The target was an archaeal Activator of Hsp90 ATPase homologue 1/2-like C-terminal domain-containing protein.

Target sequence: MAREISEAAMVKATGHGKEHWYPILEELAKTASERKEITMGLLQAHDEHLSAWWAQMVTVTWERDTGQRVLNQSCFGDYQFSVSKTFAGDEHLTWAALAGTDWLEGMVWEEGAEFATEAGSATVRAVRPGKLLRIWWHGHGEAPKSVLEVQLWPKGEKCSLRFQHQKLPNEEDIEPLKARWREALGKIMQN

Starting minibinder: SIKDEAIESIELAREYMLRDDAENFFELLVYKLRKRGKYEEADLYEKAKDYYLFFDPDEIRELFR

Predicted starting complex, target first:
């Protein structure tokens, strides 16, 4: 799940809080045909004082607070989520644990390789040791057409291993895949 | 530098935004850069928007070199 910003941070950065921004966003929403037009309209009207970052974050925070979209739903209507775990070793040790654990049947660690999993066929789109693994699912099995990204984020002597699953077509895909990747993280974690 | 600030913004977007929110953030940033006449930087960010899924922070720094 993406981190949320505080209203205190919003006030410090923009000079205003939710009481100011939300009515403006409500008004912009009345004439927008797409959600992204709302953020552009906000930025254009406040260009001198509002950064691109805060225009987007104010809008995202408003959508979350008002229930304008389902948790984990993108502004394009697809779904995504992440799960992560911090490992006691650096990114090299974490990568070795990831590559040495059978968390995904049939996995081939070569860019461009197509392989069969128990959940359907997939293609390796990126392998960057100690940094990133990206897998595209073709949607011919239980796993829908979607993207799994496995990211390594160094944290001093430790490393956060993050499974981010993107472009999911249905909200119902989230919980089974989230459970699967939590189980994978547990297998990679060694005591 | 402007490149360092851009990298920091991308890293924060990865922490605080879903994929499509981050992609829209890039569109907003390109708009502001073009309005200020920074066309070469805007072109770089437009490319980075297309590559967001494929690059980690270190690779993004190489892209902006």
């Amino acid at each position: 799940m993406a981190r949320e910003i505080s209203e205190a941070a919003m006030v410090k950065a923009t000079g205003h809080g939710k009481e100011h921004w939300y009515p403006i966003l409500e008004e912009l929403a009345k004439t927008a045909s797409e959600r992204k037009e709302i953020t552009m309209g906000l930025l254009q009207a406040h260009d001198e004082h509002l950064s691109a970052w805060w225009a987007q974050m104010v809008t995202v925070t408003w959508e979350r607070d008002t229930g304008q979209r389902v948790l984990n739903q993108s502004c394009f209507g697809d779904y995504q989520f992440s799960v992560s775990k911090t490992f006691a070793g650096d990114e090299h040790l974490t990568w070795a644990a990831l590559a040495g654990t059978d968390w995904l049947e049939g996995m081939v660690w070569e860019e461009g390789a197509e392989f069969a999993t128990e959940a359907g066929s997939a293609t390796v789109r990126a392998v960057r040791p100690g940094k990133l693994l990206r897998i595209w699912w073709h949607g011919h099995g239980e796993a829908p057409k979607s993207v799994l990204e496995v990211q390594l984020w160094p944290k001093g002597e430790k490393c956060s291993l993050r499974f981010q699953h993107q472009k999911l077509p249905n909200e119902e895909d989230i919980e089974p895949l989230k459970a699967r990747w939590r189980e994978a993280l547990g297998k990679i974690m060694q005591n | 530098s402007i490149k360092d600030e851009a990298i920091e913004s991308i890293e924060l977007a990865r922490e605080y935004m879903l994929r499509d929110d981050a992609e829209n953030f890039f569109e907003l940033l390109v708009y502001k850069l073009r309005k200020r006449g920074k066309y070469e930087e805007a072109d770089l960010y437009e490319k980075a928007k297309d590559y967001y899924l494929f690059f980690d922070p270190d690779e993004i720094r190489e892209l902006f070199r």

Every structure and binding outcome here was computed, not measured.

The first design gave the binder alanine in place of Leu12, tryptophan in place of Tyr16, aspartate in place of Phe54 and isoleucine in place of Asp56. Predicted binding declined. Leu12 and Tyr16 had rested against target Trp53, and Phe54 against target Trp136. Losing hydrophobic cover may have hurt, but the variant could not be placed reliably, and the starting sequence remained the working design.

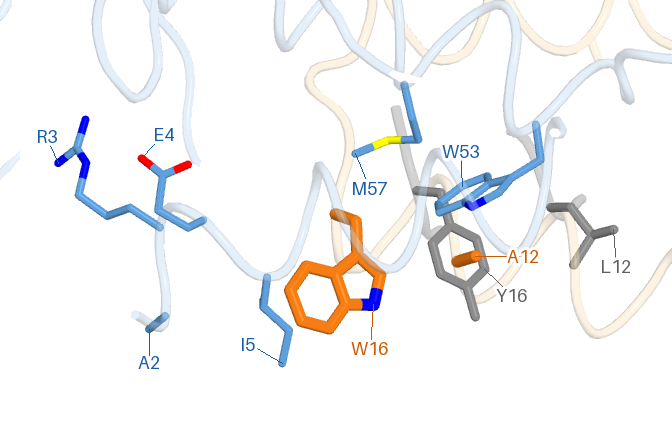
Tryptophan replacing Tyr16 and alanine replacing Leu12 near target Arg3 and Trp53, with old side chains gray, new ones orange and target residues blue. These views use one predicted model apiece and draw its polar contacts as dashes; only those that persist from model to model count as bonds in the text.

A variant with aspartate in place of Arg19, tryptophan in place of Glu23 and glutamine in place of both Asn24 and Lys32 showed about the same predicted affinity. Salt bridges to target Asp78 and Asp47 gave way to hydrogen bonds with target Gln164 and Asp47, perhaps an even trade, while Trp23 found no lasting partner. The mutations were not kept.

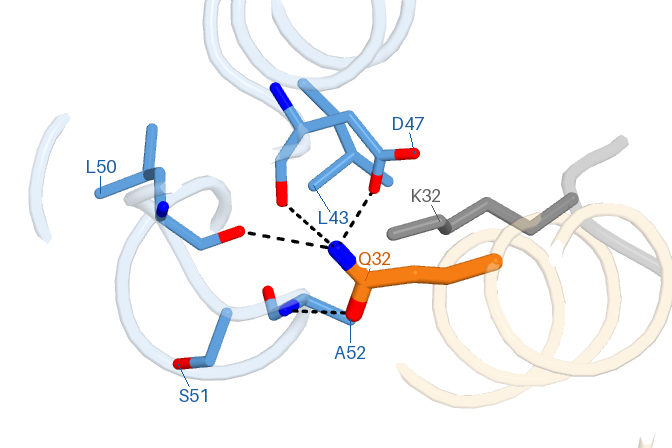
Glutamine replacing Lys32 near target Leu43, Asp47 and Leu50.

With alanine in place of Leu12 and asparagine in place of Arg19, the modelled interaction benefited. Ala12 still touched target Trp53. Arg19 had paired with target Asp78 but also sat near the positive target Lys167, whereas neutral Asn19 hydrogen-bonded to target Gln166. Relief of that repulsion may have contributed. This became the working design.

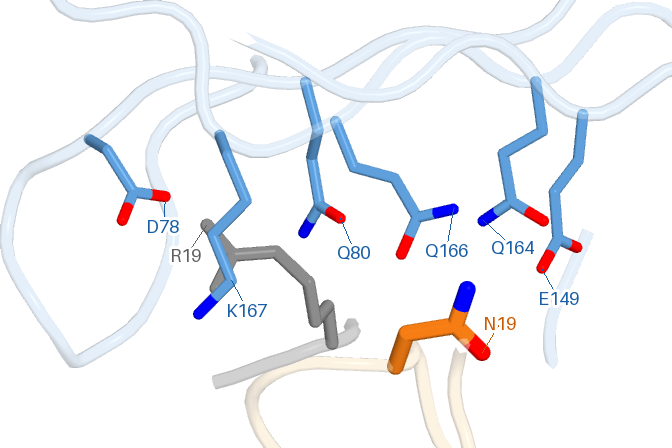
Asparagine replacing Arg19 near target Asp78, Gln166 and Lys167.

The binding prediction for tyrosine in place of Arg14 and tryptophan in place of Tyr16 was a large loss. In the binder's first helix, Tyr16 had covered target Arg3, Ile5, Trp53 and Met57, but Trp16 reached only Arg3. Neighbouring Glu15 also lost its hold on that arginine, suggesting a poorly seated helix.

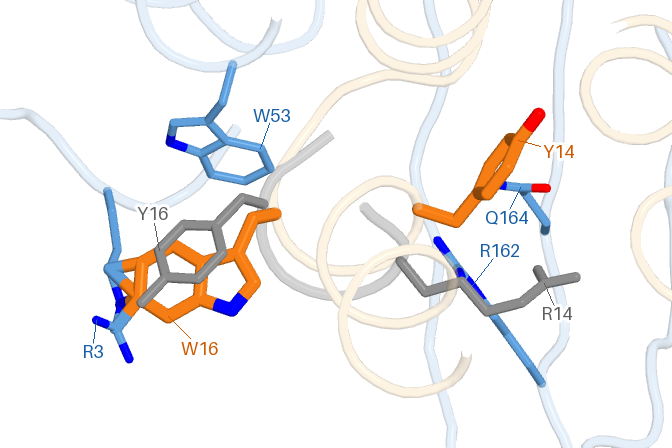
Tryptophan replacing Tyr16 and tyrosine replacing Arg14 near target Arg3, Trp53 and Arg162, with the old binder overlaid on the new pose.

Next came tryptophan in place of Tyr31 and asparagine in place of Phe54. Predicted binding fell. On the second helix, Trp31 extended the tyrosine's reach to target Leu43 and Asp47. On the third, Asn54 traded packing against target Arg134 and Trp136 for a backbone hydrogen bond. Neither mutation could be blamed individually.

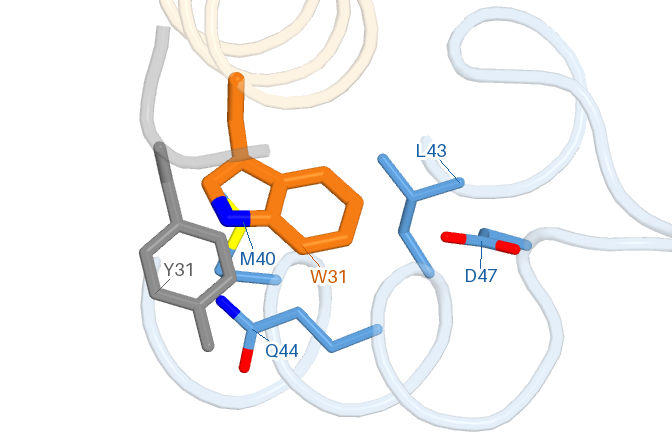
Tryptophan replacing Tyr31 near target Met40, Leu43, Gln44 and Asp47.

A design with tryptophan in place of Tyr16 and asparagine in place of Phe54 gained predicted affinity. The binder shifted, with Trp16 lying against target Arg3, Ile5 and Trp53 and bonding backbone to backbone with target Ala2. Asn54's backbone bonded to target Arg128. Both mutations had appeared in losing designs, so their value apparently depended on context. This became the working design.

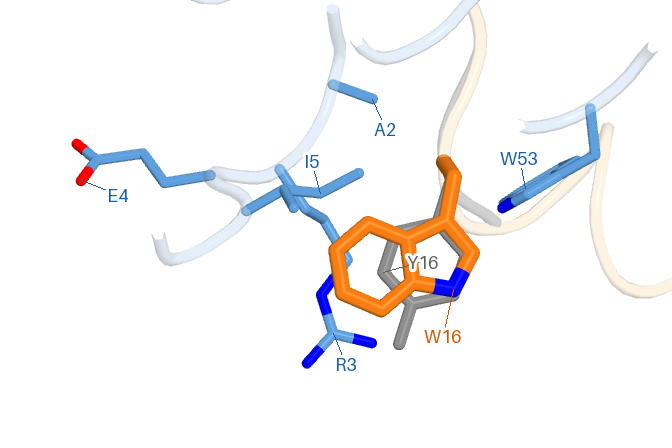
Tryptophan replacing Tyr16 near target Ala2, Arg3, Ile5 and Trp53, with the old binder overlaid on the new pose.

With proline in place of Leu18, isoleucine in place of Asn24 and tryptophan in place of both Phe25 and Tyr31, the predicted interaction benefited greatly. Pro18 stayed against target Met1, Ser74 and Gln80, possibly stiffening its loop. Ile24 exchanged hydrogen bonds for packing against target Lys36 and Cys75. Trp25 offered target Ala52 and Trp53 a larger ring, and Trp31 added contact with target Asp47. More buried nonpolar surface plausibly helped, and all four mutations entered the working design.

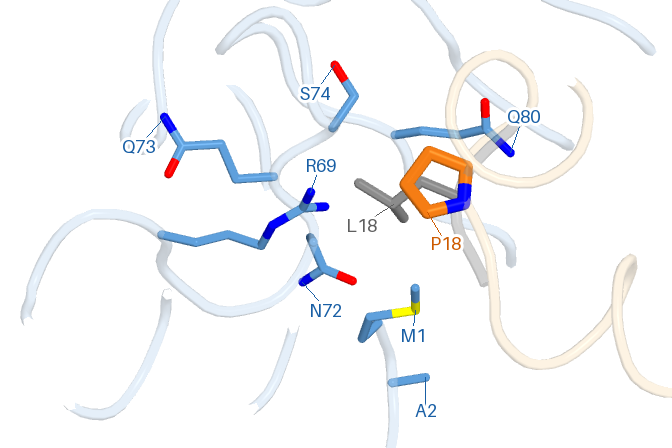
Proline replacing Leu18 near target Met1, Ser74 and Gln80.

For phenylalanine in place of Trp25 and tyrosine in place of Phe55, the computed result was a large loss. Phe25 kept the same partners with a smaller ring. In the loop after the third helix, Tyr55 lost contact with target Leu132 and Trp153, a nonpolar patch that may suit phenylalanine better.

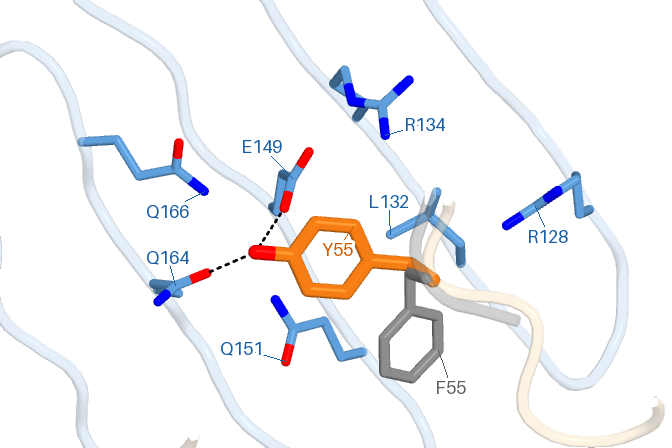
Tyrosine replacing Phe55 near target Arg128, Leu132 and Gln151.

The binder then received tryptophan in place of Arg14 and serine in place of Met17. Predicted binding declined sharply. Trp14 still met target Trp153 but lost the backbone bond to target Arg162. Met17 had reached from its loop to target Met1, Trp53, Gln56 and Met57, a space that serine, merely grazing target Gln80, was probably too small to fill.

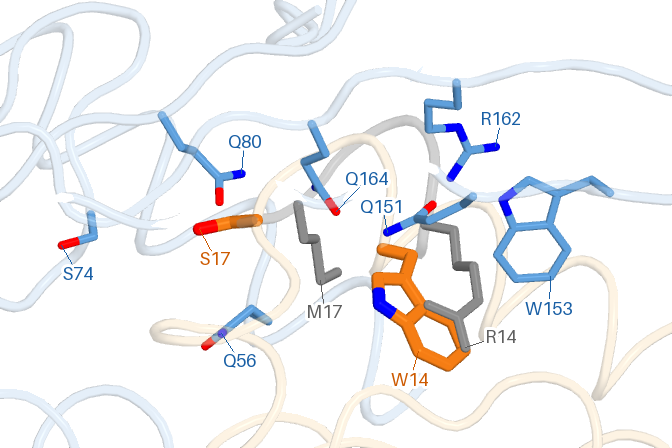
Serine replacing Met17 and tryptophan replacing Arg14 near target Gln56, Gln80, Trp153 and Arg162.

A variant with phenylalanine in place of Trp25 and serine in place of Asp58 showed a large loss in predicted affinity. Phe25 again touched target Ala52 and Trp53, presumably covering less of them. On the fourth helix, Ser58 gave up the salt bridge to target Lys131.

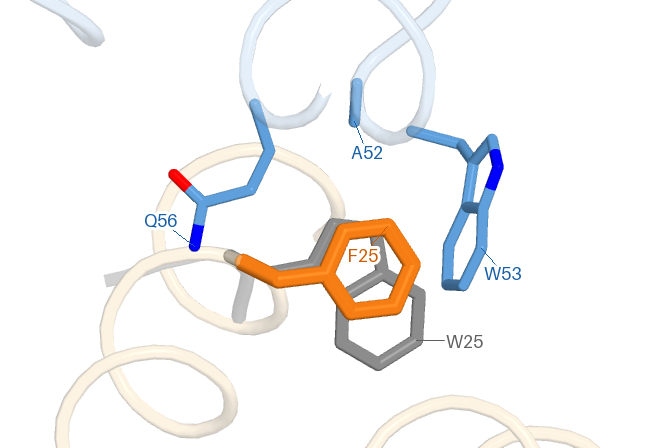
Phenylalanine replacing Trp25 near target Ala52, Trp53 and Gln56.

With valine in place of Met17, threonine in place of Ile24, methionine in place of Glu27 and alanine in place of Phe55, the modelled interaction suffered badly. The mutations shortened packing side chains and removed the charge that had paired with target Lys36. No dependable pose emerged to show which mattered most.

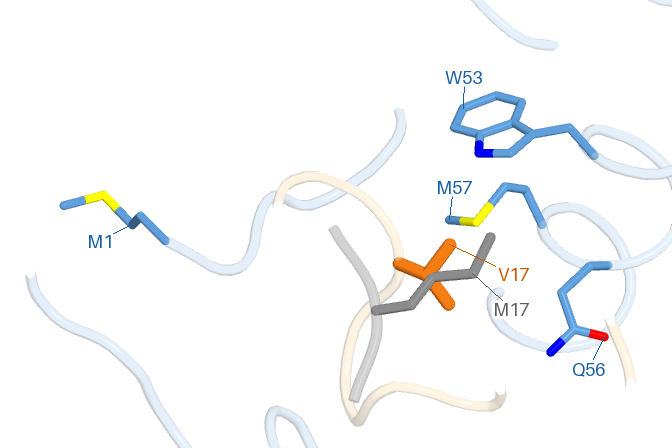
Valine replacing Met17 near target Met1, Trp53, Gln56 and Met57.

The prediction for serine in place of Arg14, glutamate in place of Met17, lysine in place of Arg36 and methionine in place of Phe55 was a large loss. The binder moved, and Glu17 left the pocket beside target Trp53, likely a poor home for a charge. Lys36 dropped the salt bridge to target Asp47, and Met55 only brushed the target's strands.

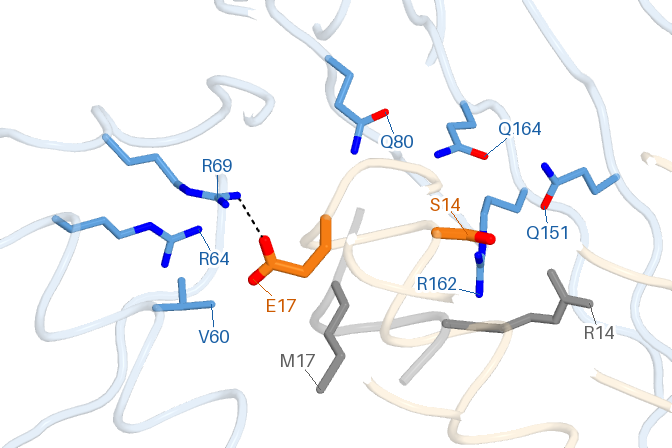
Glutamate replacing Met17 and serine replacing Arg14 near target Gln80 and Arg162.

Another design put tyrosine in place of Phe55 and serine in place of Asp58. Predicted binding declined. Tyr55 hydrogen-bonded to target Gln166 but left target Trp153 and Arg128, while Ser58 lost the bridge to target Lys131. Each mutation had fared worse when paired with Phe25, which suggested that the larger Trp25 ring mattered.

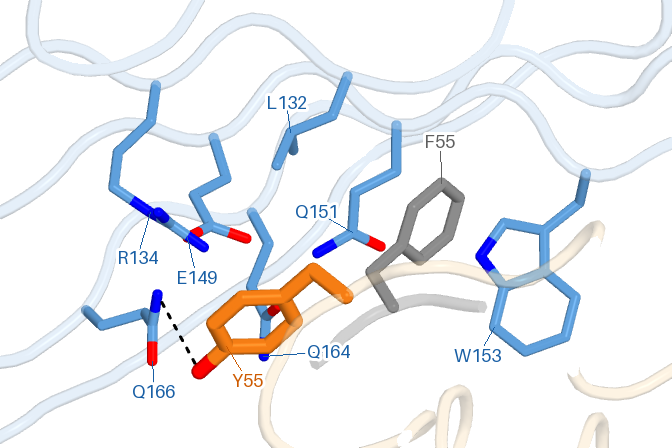
Tyrosine replacing Phe55 near target Leu132, Gln151, Trp153 and Gln166.

A variant with isoleucine in place of Glu11 and asparagine in place of Leu53 showed a steep drop in predicted affinity. Neither original residue had a stable target partner, and Ile11 even gained one in target Trp153. The harm may have been indirect, since binder Ala12 and Glu15 parted from target Trp53 and Arg3.

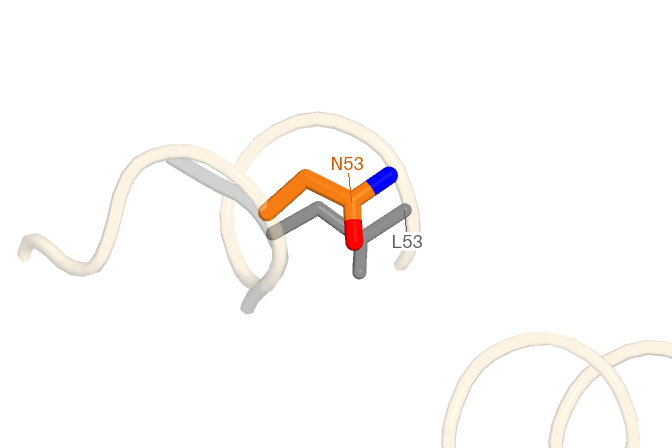
Asparagine replacing Leu53, with no target residue near enough to draw.

With glutamine in place of Trp16, histidine in place of Pro18, isoleucine in place of Glu27 and glutamate in place of Asp58, the predicted interaction suffered greatly. Gln16 lost target Arg3 and Ile5, and the salt bridges to target Lys36 and Lys131 disappeared. His18's new hydrogen bonds to target Met1 and Gln80 apparently could not compensate.

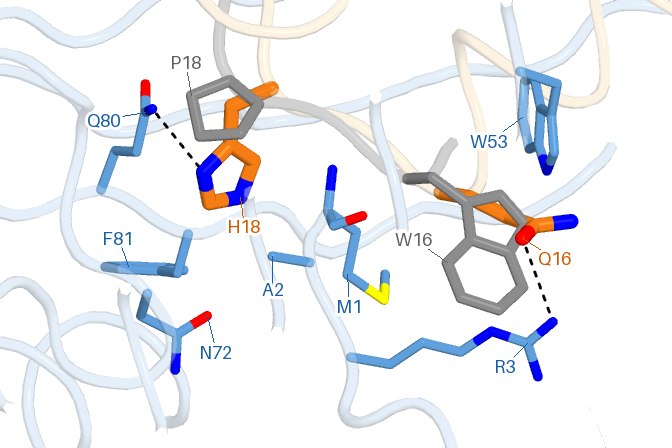
Histidine replacing Pro18 and glutamine replacing Trp16 near target Met1, Arg3, Trp53 and Gln80.

For glutamate in place of Arg14, isoleucine in place of Glu27 and aspartate in place of both Glu15 and Pro57, the binding prediction was a large loss. Glu14 gained a salt bridge to target Arg162, but Asp15 and Ile27 forfeited those to target Arg3 and Lys36. Asp57 also set a charge against target Trp153, probably a poorer match than proline's ring.

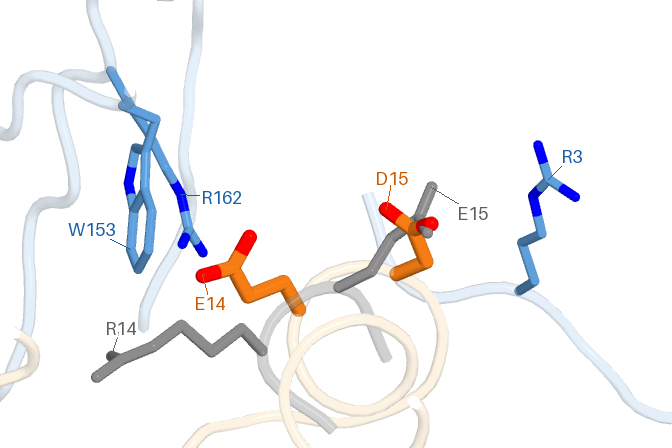
Glutamate replacing Arg14 and aspartate replacing Glu15 near target Arg3, Trp153 and Arg162.

The binder was given asparagine in place of Leu53 and valine in place of Asp56. Predicted binding fell steeply. Val56 could not keep the salt bridge to target Arg128. As in the earlier Asn53 design, binder Ala12 and Glu15 lost contacts, hinting that Leu53 supported the binder's own fold.

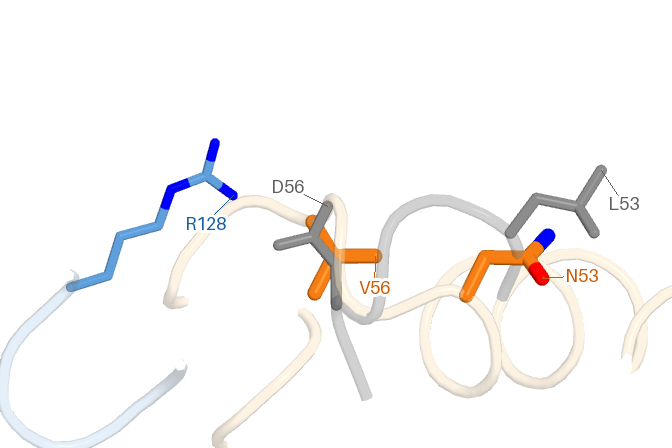
Valine replacing Asp56 and asparagine replacing Leu53, with target Arg128.

The best design overall was the seventh, predicted to bind far better than the start through a confidently modelled interface. It carried the new residues Ala12, Trp16, Pro18, Asn19, Ile24, Trp25, Trp31 and Asn54.

Final sequence: SIKDEAIESIEAAREWMPNDDAEIWFELLVWKLRKRGKYEEADLYEKAKDYYLNFDPDEIRELFR

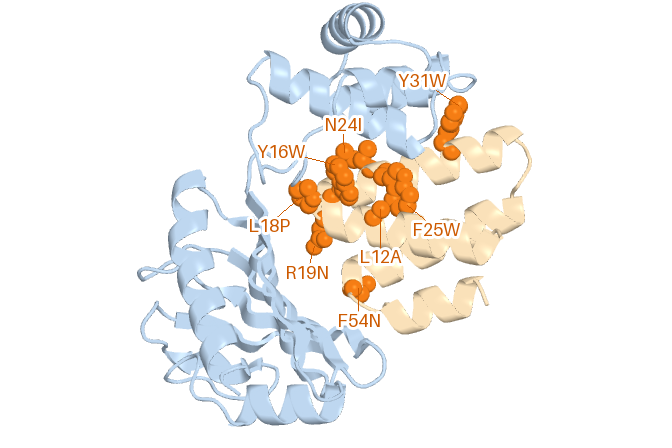
The whole final complex, with the target pale blue, the binder pale orange and side chains that differ from the start as orange spheres.

The predictions favored a binder that surrounded target Trp53 with nonpolar side chains: a large aromatic at binder position 16, methionine at 17 and tryptophan at 25, with alanine sufficient at 12. Proline at 18 and neutral asparagine at 19 suited the turn into the second helix, where Ile24, Leu28 and Trp31 covered the target helix from Lys36 to Gln44. Binder Phe55 and Pro57 formed another nonpolar patch at target Trp153. Around these patches, the favored design matched charges, with acidic residues at 15, 27, 56 and 58 facing target Arg3, Lys36, Arg128 and Lys131, and basic ones at 35 and 36 facing target Asp47.

The predictions disfavored designs that shrank or charged Met17, reduced Trp25, replaced Phe55, removed those salt bridges or made Leu53 polar. Because mutations always came in groups, each single-position preference remained an inference.